# Minibinder variants against an RlpA-like protein

The target was the RlpA-like protein double-psi beta-barrel domain-containing protein from Actinomycetes.

Target sequence: MKRLRTALPVTALTLAVVLGTAGPSNAATTYETEVTAFAAGDNDPVGGAIAYPGGAPRHSTAGGVGTYDDPITVAAYAPALPVGTRIYLSYVKKYFIMEDLCGACRDDWNGSGTRRVDIWIGYYEGTSAELCENRLTLASTSMVVDPDRGLPVDTTPLLGPNGCYL

Starting binder sequence: MTAAERMERLFDFLEEAARSGVMDDPEARAALFLLGATSIIDFVPQGPEQDAYIDRFFDFLDSLPSLNGRFRPH

Backbone model:
Amino acid sequence: MKRLRTALPVTALTLAVVLGTAGPSNAATTYETEVTAFAAGDNDPVGGAIAYPGGAPRHSTAGGVGTYDDPITVAAYAPALPVGTRIYLSYVKKYFIMEDLCGACRDDWNGSGTRRVDIWIGYYEGTSAELCENRLTLASTSMVVDPDRGLPVDTTPLLGPNGCYL
Amino acid sequence: MTAAERMERLFDFLEEAARSGVMDDPEARAALFLLGATSIIDFVPQGPEQDAYIDRFFDFLDSLPSLNGRFRPH
């Protein structure tokens, strides 16, 4: 429930960066979440179409490299994780942006109140994508919502020519 | 037109599109999913009313036959 930005606590950090600018800043909040993954072959229809496209840092289709400024697409259930929310997953050292819908995430939230996010791993299909999705799947991990910019980042793709990177 | 009337017309339109068979085509279905999802986010303020329309939209999506054996990635 508390996606909410506190009106004040991050303001001091923002003000130190941009002297003379005053305004509320979002405070980072840490939740436990289930994580699953998806690739182009998992979509219906197959491909990288997303339900909530937008301008940077959001995308027109699934993508991103995992930096703060170019976060990777994540799918979720909007009442649990609003569209456009940036998150950070420390187990993969990457930033993500909520820009797609996830039916399983809705089922888990409405059923047991369990948070779940579904992370994009690229334009892949078949067994290597499925194996990597299985390795990336966690029943619970730490998720930072509205994270600060300076968290550790590894832009090595989660699934690439050398297989699954975890 | 009120926000509530607009949303009822949106759902009426999506249900007619499903009944007409236009959503049997994958590209048309993807376009109508985009229309439905973004209309709710863009035209209903964040809050319990928007949450209810999002949930109703998932109920609509669940009512459709799958084109490839799944609704959305896990």

Nothing was measured: all structures and effects on binding are a model's predictions.

## Binder helices 1 and 2

Step 1 made the change F33I in helix 2 of the starting binder, which served as the baseline. F33 had no consistent contact with the target. The prediction was that F33I may render the binder far less potent at binding, and it was not kept. The variant could not be placed reliably on the target, so no contacts explained the loss.

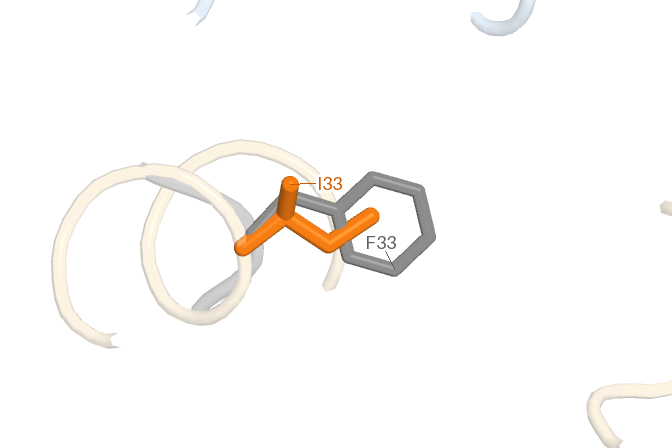
F33I laid onto the earlier pose, with the old side chain gray and the new one orange; target residues, blue in close-ups, are too distant to be drawn. These views use one predicted model apiece and draw its polar contacts as dashes; the description keeps to bonds found in a majority of the models.

Step 2, R19D, reversed the charge of a helix 1 residue that did not engage the target. The change was predicted to be neutral for binding and was set aside. D19 found no partner either, which probably made its charge unimportant.

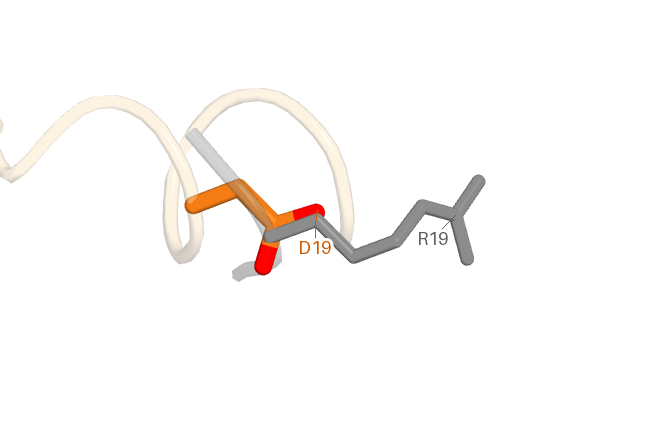
R19D, with no target residue near enough to be drawn.

Step 3 tested I41F in helix 2, where the isoleucine rested against target Y52 and V83. When I41F was introduced into the baseline, modelled binding declined sharply. No dependable binding arrangement emerged, possibly because the rigid aromatic ring did not fit the space that isoleucine had filled.

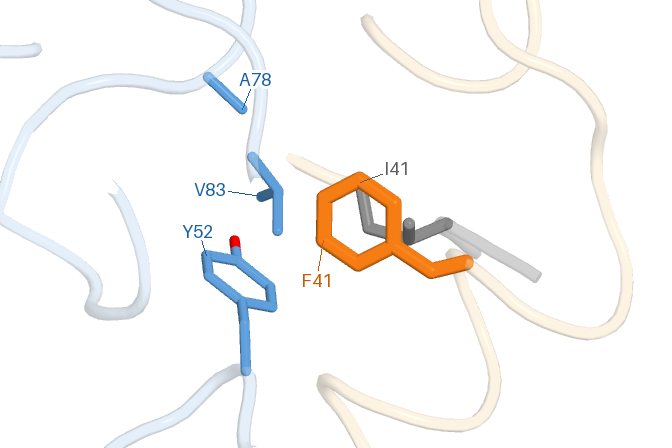
I41F with target Y52, A78 and V83.

Step 4 assessed I41L at the same contact with target Y52 and V83. This variant's predicted binding was far weaker than the baseline's, and I41 stayed. Its placement was also uncertain. Leucine matches isoleucine in size and hydrophobicity, so the site seemed to depend on shape, perhaps on isoleucine's branch next to the backbone.

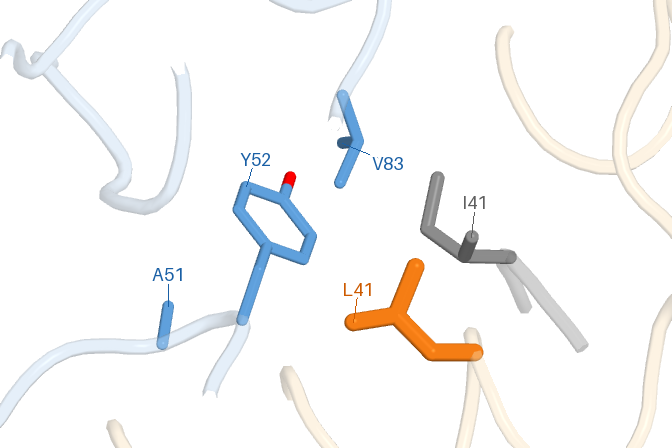
I41L with target A51, Y52 and V83.

## The binder's loops and helical face

Step 5 introduced P73R in the binder's C-terminal loop, where the proline lay against target D42 and N43. The model indicated that P73R may make the binder more potent at binding, and the variant became the baseline. R73 only grazed target D44, G103 and A104, but neighboring binder H74 gained packing and a hydrogen bond with target N43. Removing proline may have freed the tail to settle, and a positive charge may have suited this acidic target loop.

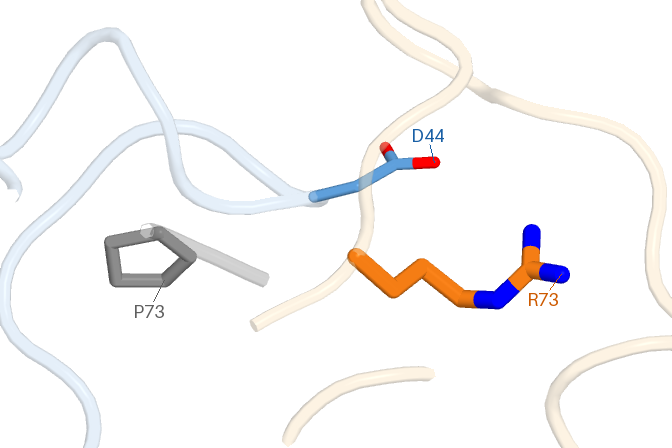
P73R with target D44, the old binder laid onto the new pose.

Step 6, D51M, replaced a helix 3 aspartate that sat against target P79. The change was computed to be strongly unfavorable for binding and was dropped. M51 still met P79, while binder N68 lost its packing against target D44. That distant difference did not readily explain so large a decline.

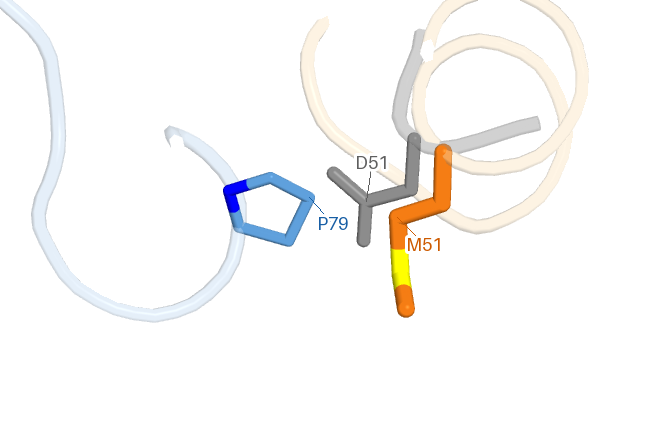
D51M with target P79.

Step 7 placed L34Q in helix 2, where the leucine touched target P53. With L34Q in the baseline, predicted binding improved, and the change was carried forward alongside P73R. Q34 kept the P53 contact and added a hydrogen bond to the backbone of target I50. Glutamine probably helped because its amide can pair with a backbone group, which leucine's hydrocarbon side chain cannot do.

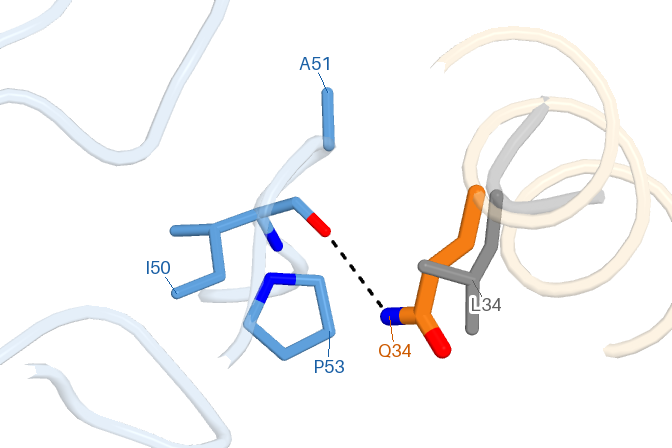
L34Q with target I50, A51 and P53.

Step 8 assessed H74Q at the binder's C terminus. The histidine lay against target C102 and D118 and hydrogen-bonded to D118 and the L101 backbone. The variant's computed binding was on par with that of the baseline, which stood. Q74 only brushed target F38, D42, N43 and A104, while binder N68 gained contact with target V46. The histidine's contacts were apparently dispensable, as might be expected at a mobile chain end.

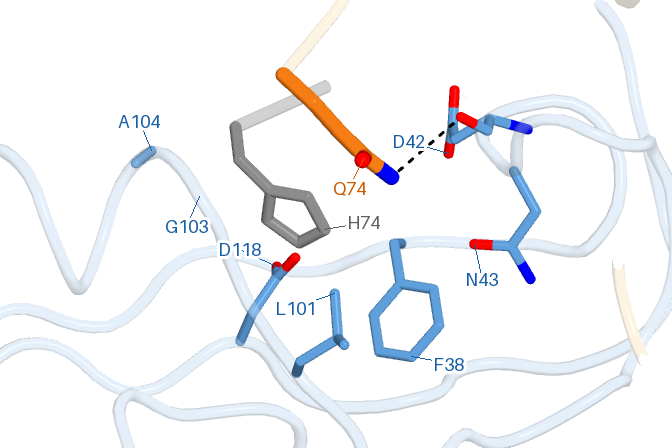
H74Q with target residues including F38, D42, N43, A104 and D118.

Step 9 made the change R70K in the same loop, where the arginine formed a salt bridge with target D42. The prediction suggested that R70K may leave the binder equally potent at binding, and it was not adopted. K70 preserved the salt bridge, so either positive side chain seemed sufficient.

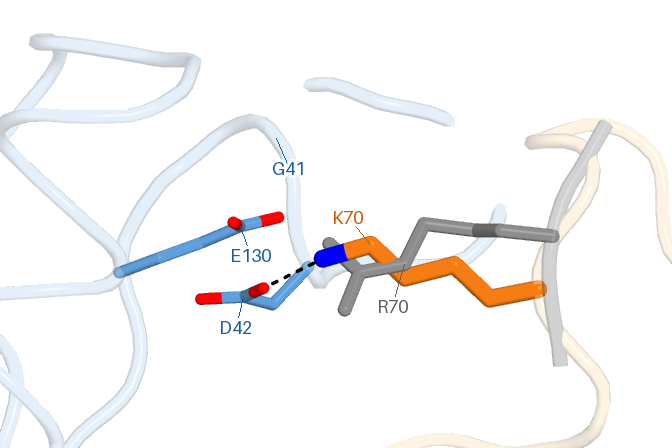
R70K with target G41, D42 and E130.

Step 10 tested Q46V in the loop between helices 2 and 3, where the glutamine made glancing contact with target P82. Q46V was neutral for modelled binding and was left out. The valine had no lasting contact, suggesting that the original one contributed little.

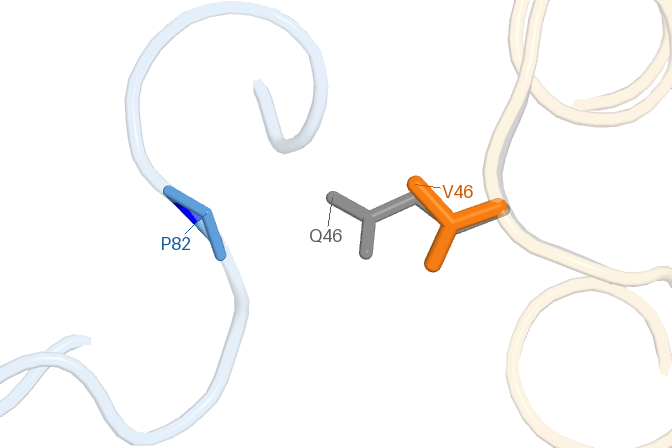
Q46V with target P82.

Step 11, H74A, removed the histidine ring that contacted target L101, C102 and D118. When it was introduced, predicted binding held steady, and the baseline was unchanged. The A74 backbone hydrogen-bonded to target R116, while binder N68 lost a backbone hydrogen bond to target D44 and gained packing against target V46. The tail appeared able to trade one set of contacts for another.

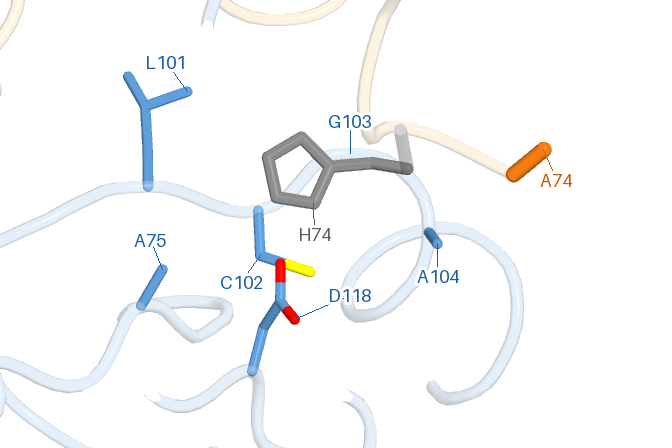
H74A with target residues including L101, C102 and D118.

Step 12 assessed D55W in helix 3. The aspartate formed a salt bridge and a backbone hydrogen bond with target R106, and also hydrogen-bonded to target N110. The variant's expected binding matched the baseline's, so D55 remained. W55 kept the backbone bond and lay against R106 and N110, while binder F33 and R73 gained contact with target A49 and L101, respectively. The added packing may have offset the lost polar interactions.

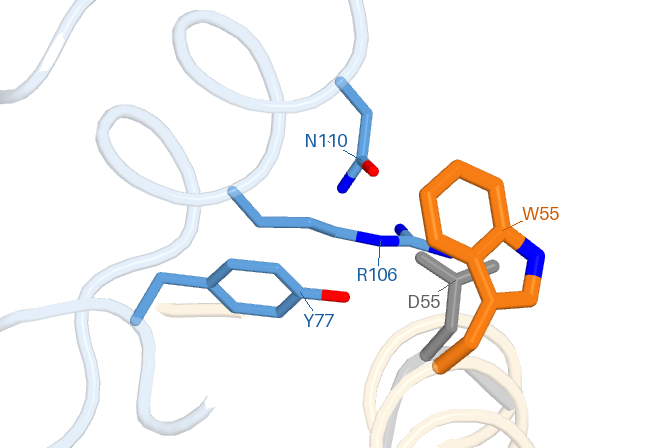
D55W with target Y77, R106 and N110.

## Helix 2 and the loops around target D44 and Y52

Step 13 applied F33I to the baseline carrying L34Q/P73R, in which F33 still had no consistent target contact. Here the model indicated that F33I may render the binder more potent at binding, and the change joined the baseline. I33 lightly touched target D44 and L101, and binder T38 gained packing against target Y52. The smaller side chain may have let helix 2 seat more closely. Because the same change had fared very poorly in step 1, its benefit seemed to depend on L34Q, P73R or both.

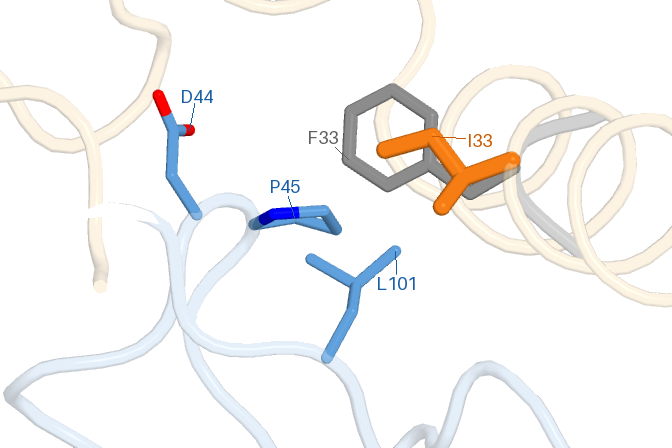
F33I with target D44, P45 and L101.

Step 14 tested H74R. In this baseline the histidine touched target F38 and C102, hydrogen-bonded to N43 and paired backbone to backbone with G103. H74R was predicted to be neutral for binding and was not retained. R74 kept the F38, N43 and G103 interactions and formed salt bridges with target D100 and D118. Binder R29, however, lost its salt bridge to target D44, so gains and losses may have cancelled.

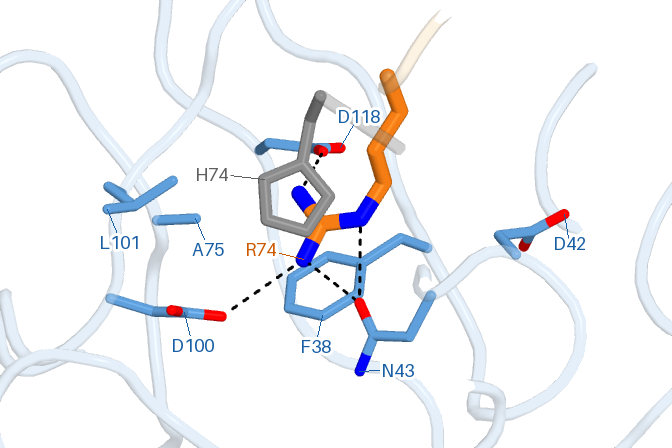
H74R with target residues including F38, N43, D100 and D118.

Step 15 introduced L67N in the C-terminal loop, where the leucine's backbone hydrogen-bonded to target D44. With this change, computed binding held steady, and L67 stayed. N67 only skimmed target D44 and P45, and D44 lost its hydrogen bond with binder S66 and its packing with binder N68. Those loop contacts therefore seemed to contribute little.

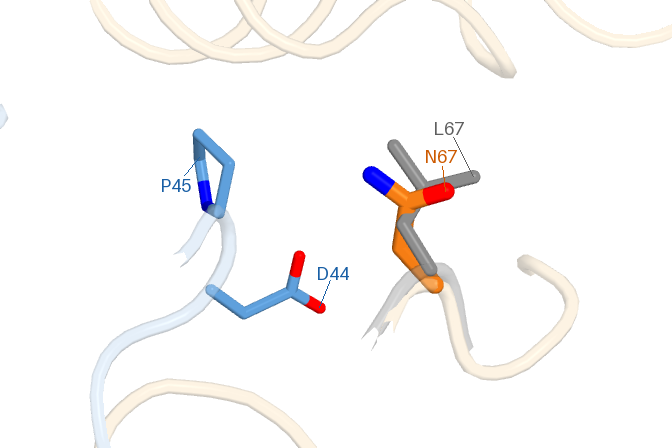
L67N with target D44 and P45.

Step 16 assessed L67R at the same backbone contact with target D44. This variant's predicted binding was comparable to that of the baseline, which was kept. R67 lay against target V46 and binder H74 gained contact with target D118, while binder S66 lost its bond to target D44 and binder N68 lost contacts with target N43 and D44. The result again suggested that the loop had several similarly useful arrangements.

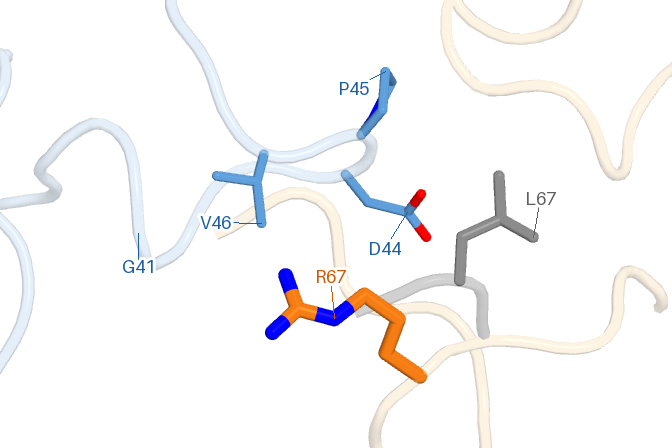
L67R with target G41, D44, P45 and V46.

Step 17, R29D, reversed the charge of a helix 2 arginine that formed a salt bridge with target D44 and rested on target P45. The model suggested that R29D may make the binder less potent at binding, and it was rejected. D29 had no stable target contact. Binder P26 lost its packing against P45, and binder S66 and L67 lost their hydrogen bonds to D44, although binder F71 gained contact with target L101. Replacing attraction with repulsion probably loosened the hold on this acidic loop.

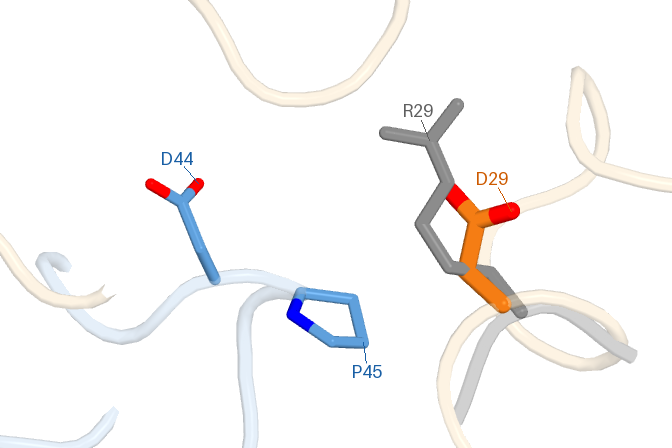
R29D with target D44 and P45.

Step 18 made the change V22E in the loop between helices 1 and 2, where the valine had no regular target partner. V22E was computed to be neutral for binding and was not carried forward. E22 likewise made no lasting contact, which likely explained the tolerance. Binder H74 gained contact with target D118, without evident benefit.

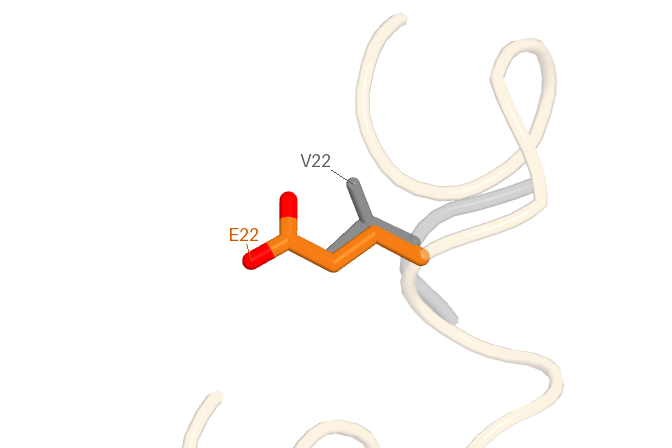
V22E, with no target residue close enough to be shown.

Step 19 tested T38Y in helix 2, where the threonine sat against target Y52. When T38Y was introduced, predicted binding declined steeply, and T38 was retained. The model gave no trustworthy placement for the variant. Tyrosine may have been too bulky for the close approach between helix 2 and the target.

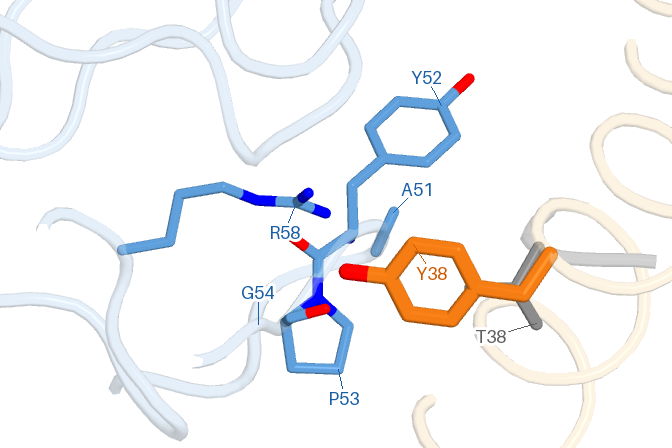
T38Y laid onto the earlier pose, with target A51, Y52, P53, G54 and R58.

## The whole interface

The best design overall was F33I/L34Q/P73R. It ranked far above the start in predicted binding, and its interface was modelled with confidence.

Final binder sequence: MTAAERMERLFDFLEEAARSGVMDDPEARAALIQLGATSIIDFVPQGPEQDAYIDRFFDFLDSLPSLNGRFRRH

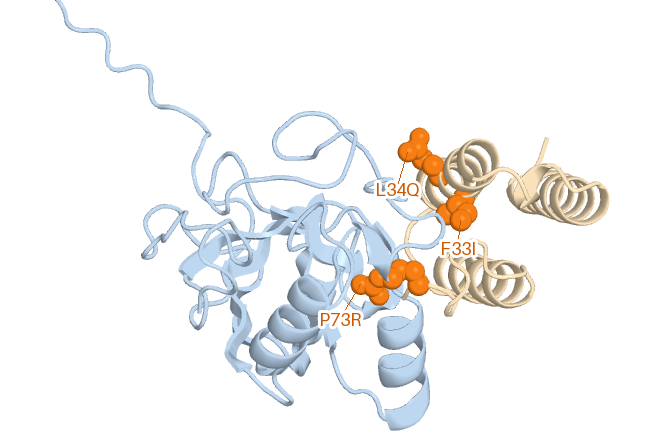
The final complex, with the target pale blue, the binder pale orange and the side chains that differ from the start as orange spheres.

The predictions favored a closely fitted helix 2. This meant isoleucine at binder position 41 against target Y52 and V83, a compact residue such as threonine at 38, and glutamine at 34 to reach the target I50 backbone. Arginine at 29 complemented target D44. Isoleucine at 33 was favored only once Q34 and R73 were present.

On helix 3, binder I54, F57, F58 and L61 together covered target Y77, P79 and L101, while binder D55, D59 and D62 paired with target R106. Of these positions only 55 was varied, and it tolerated tryptophan, so this hydrophobic and acidic pattern was inferred from contacts alone. In the C-terminal loop, the predictions preferred arginine to proline at 73, whereas positions 67, 70 and 74 accepted every replacement tried without a gain.

The predictions argued against an acidic residue at binder position 29, a bulky ring at 38, methionine in place of the aspartate at 51, and phenylalanine or even leucine at 41.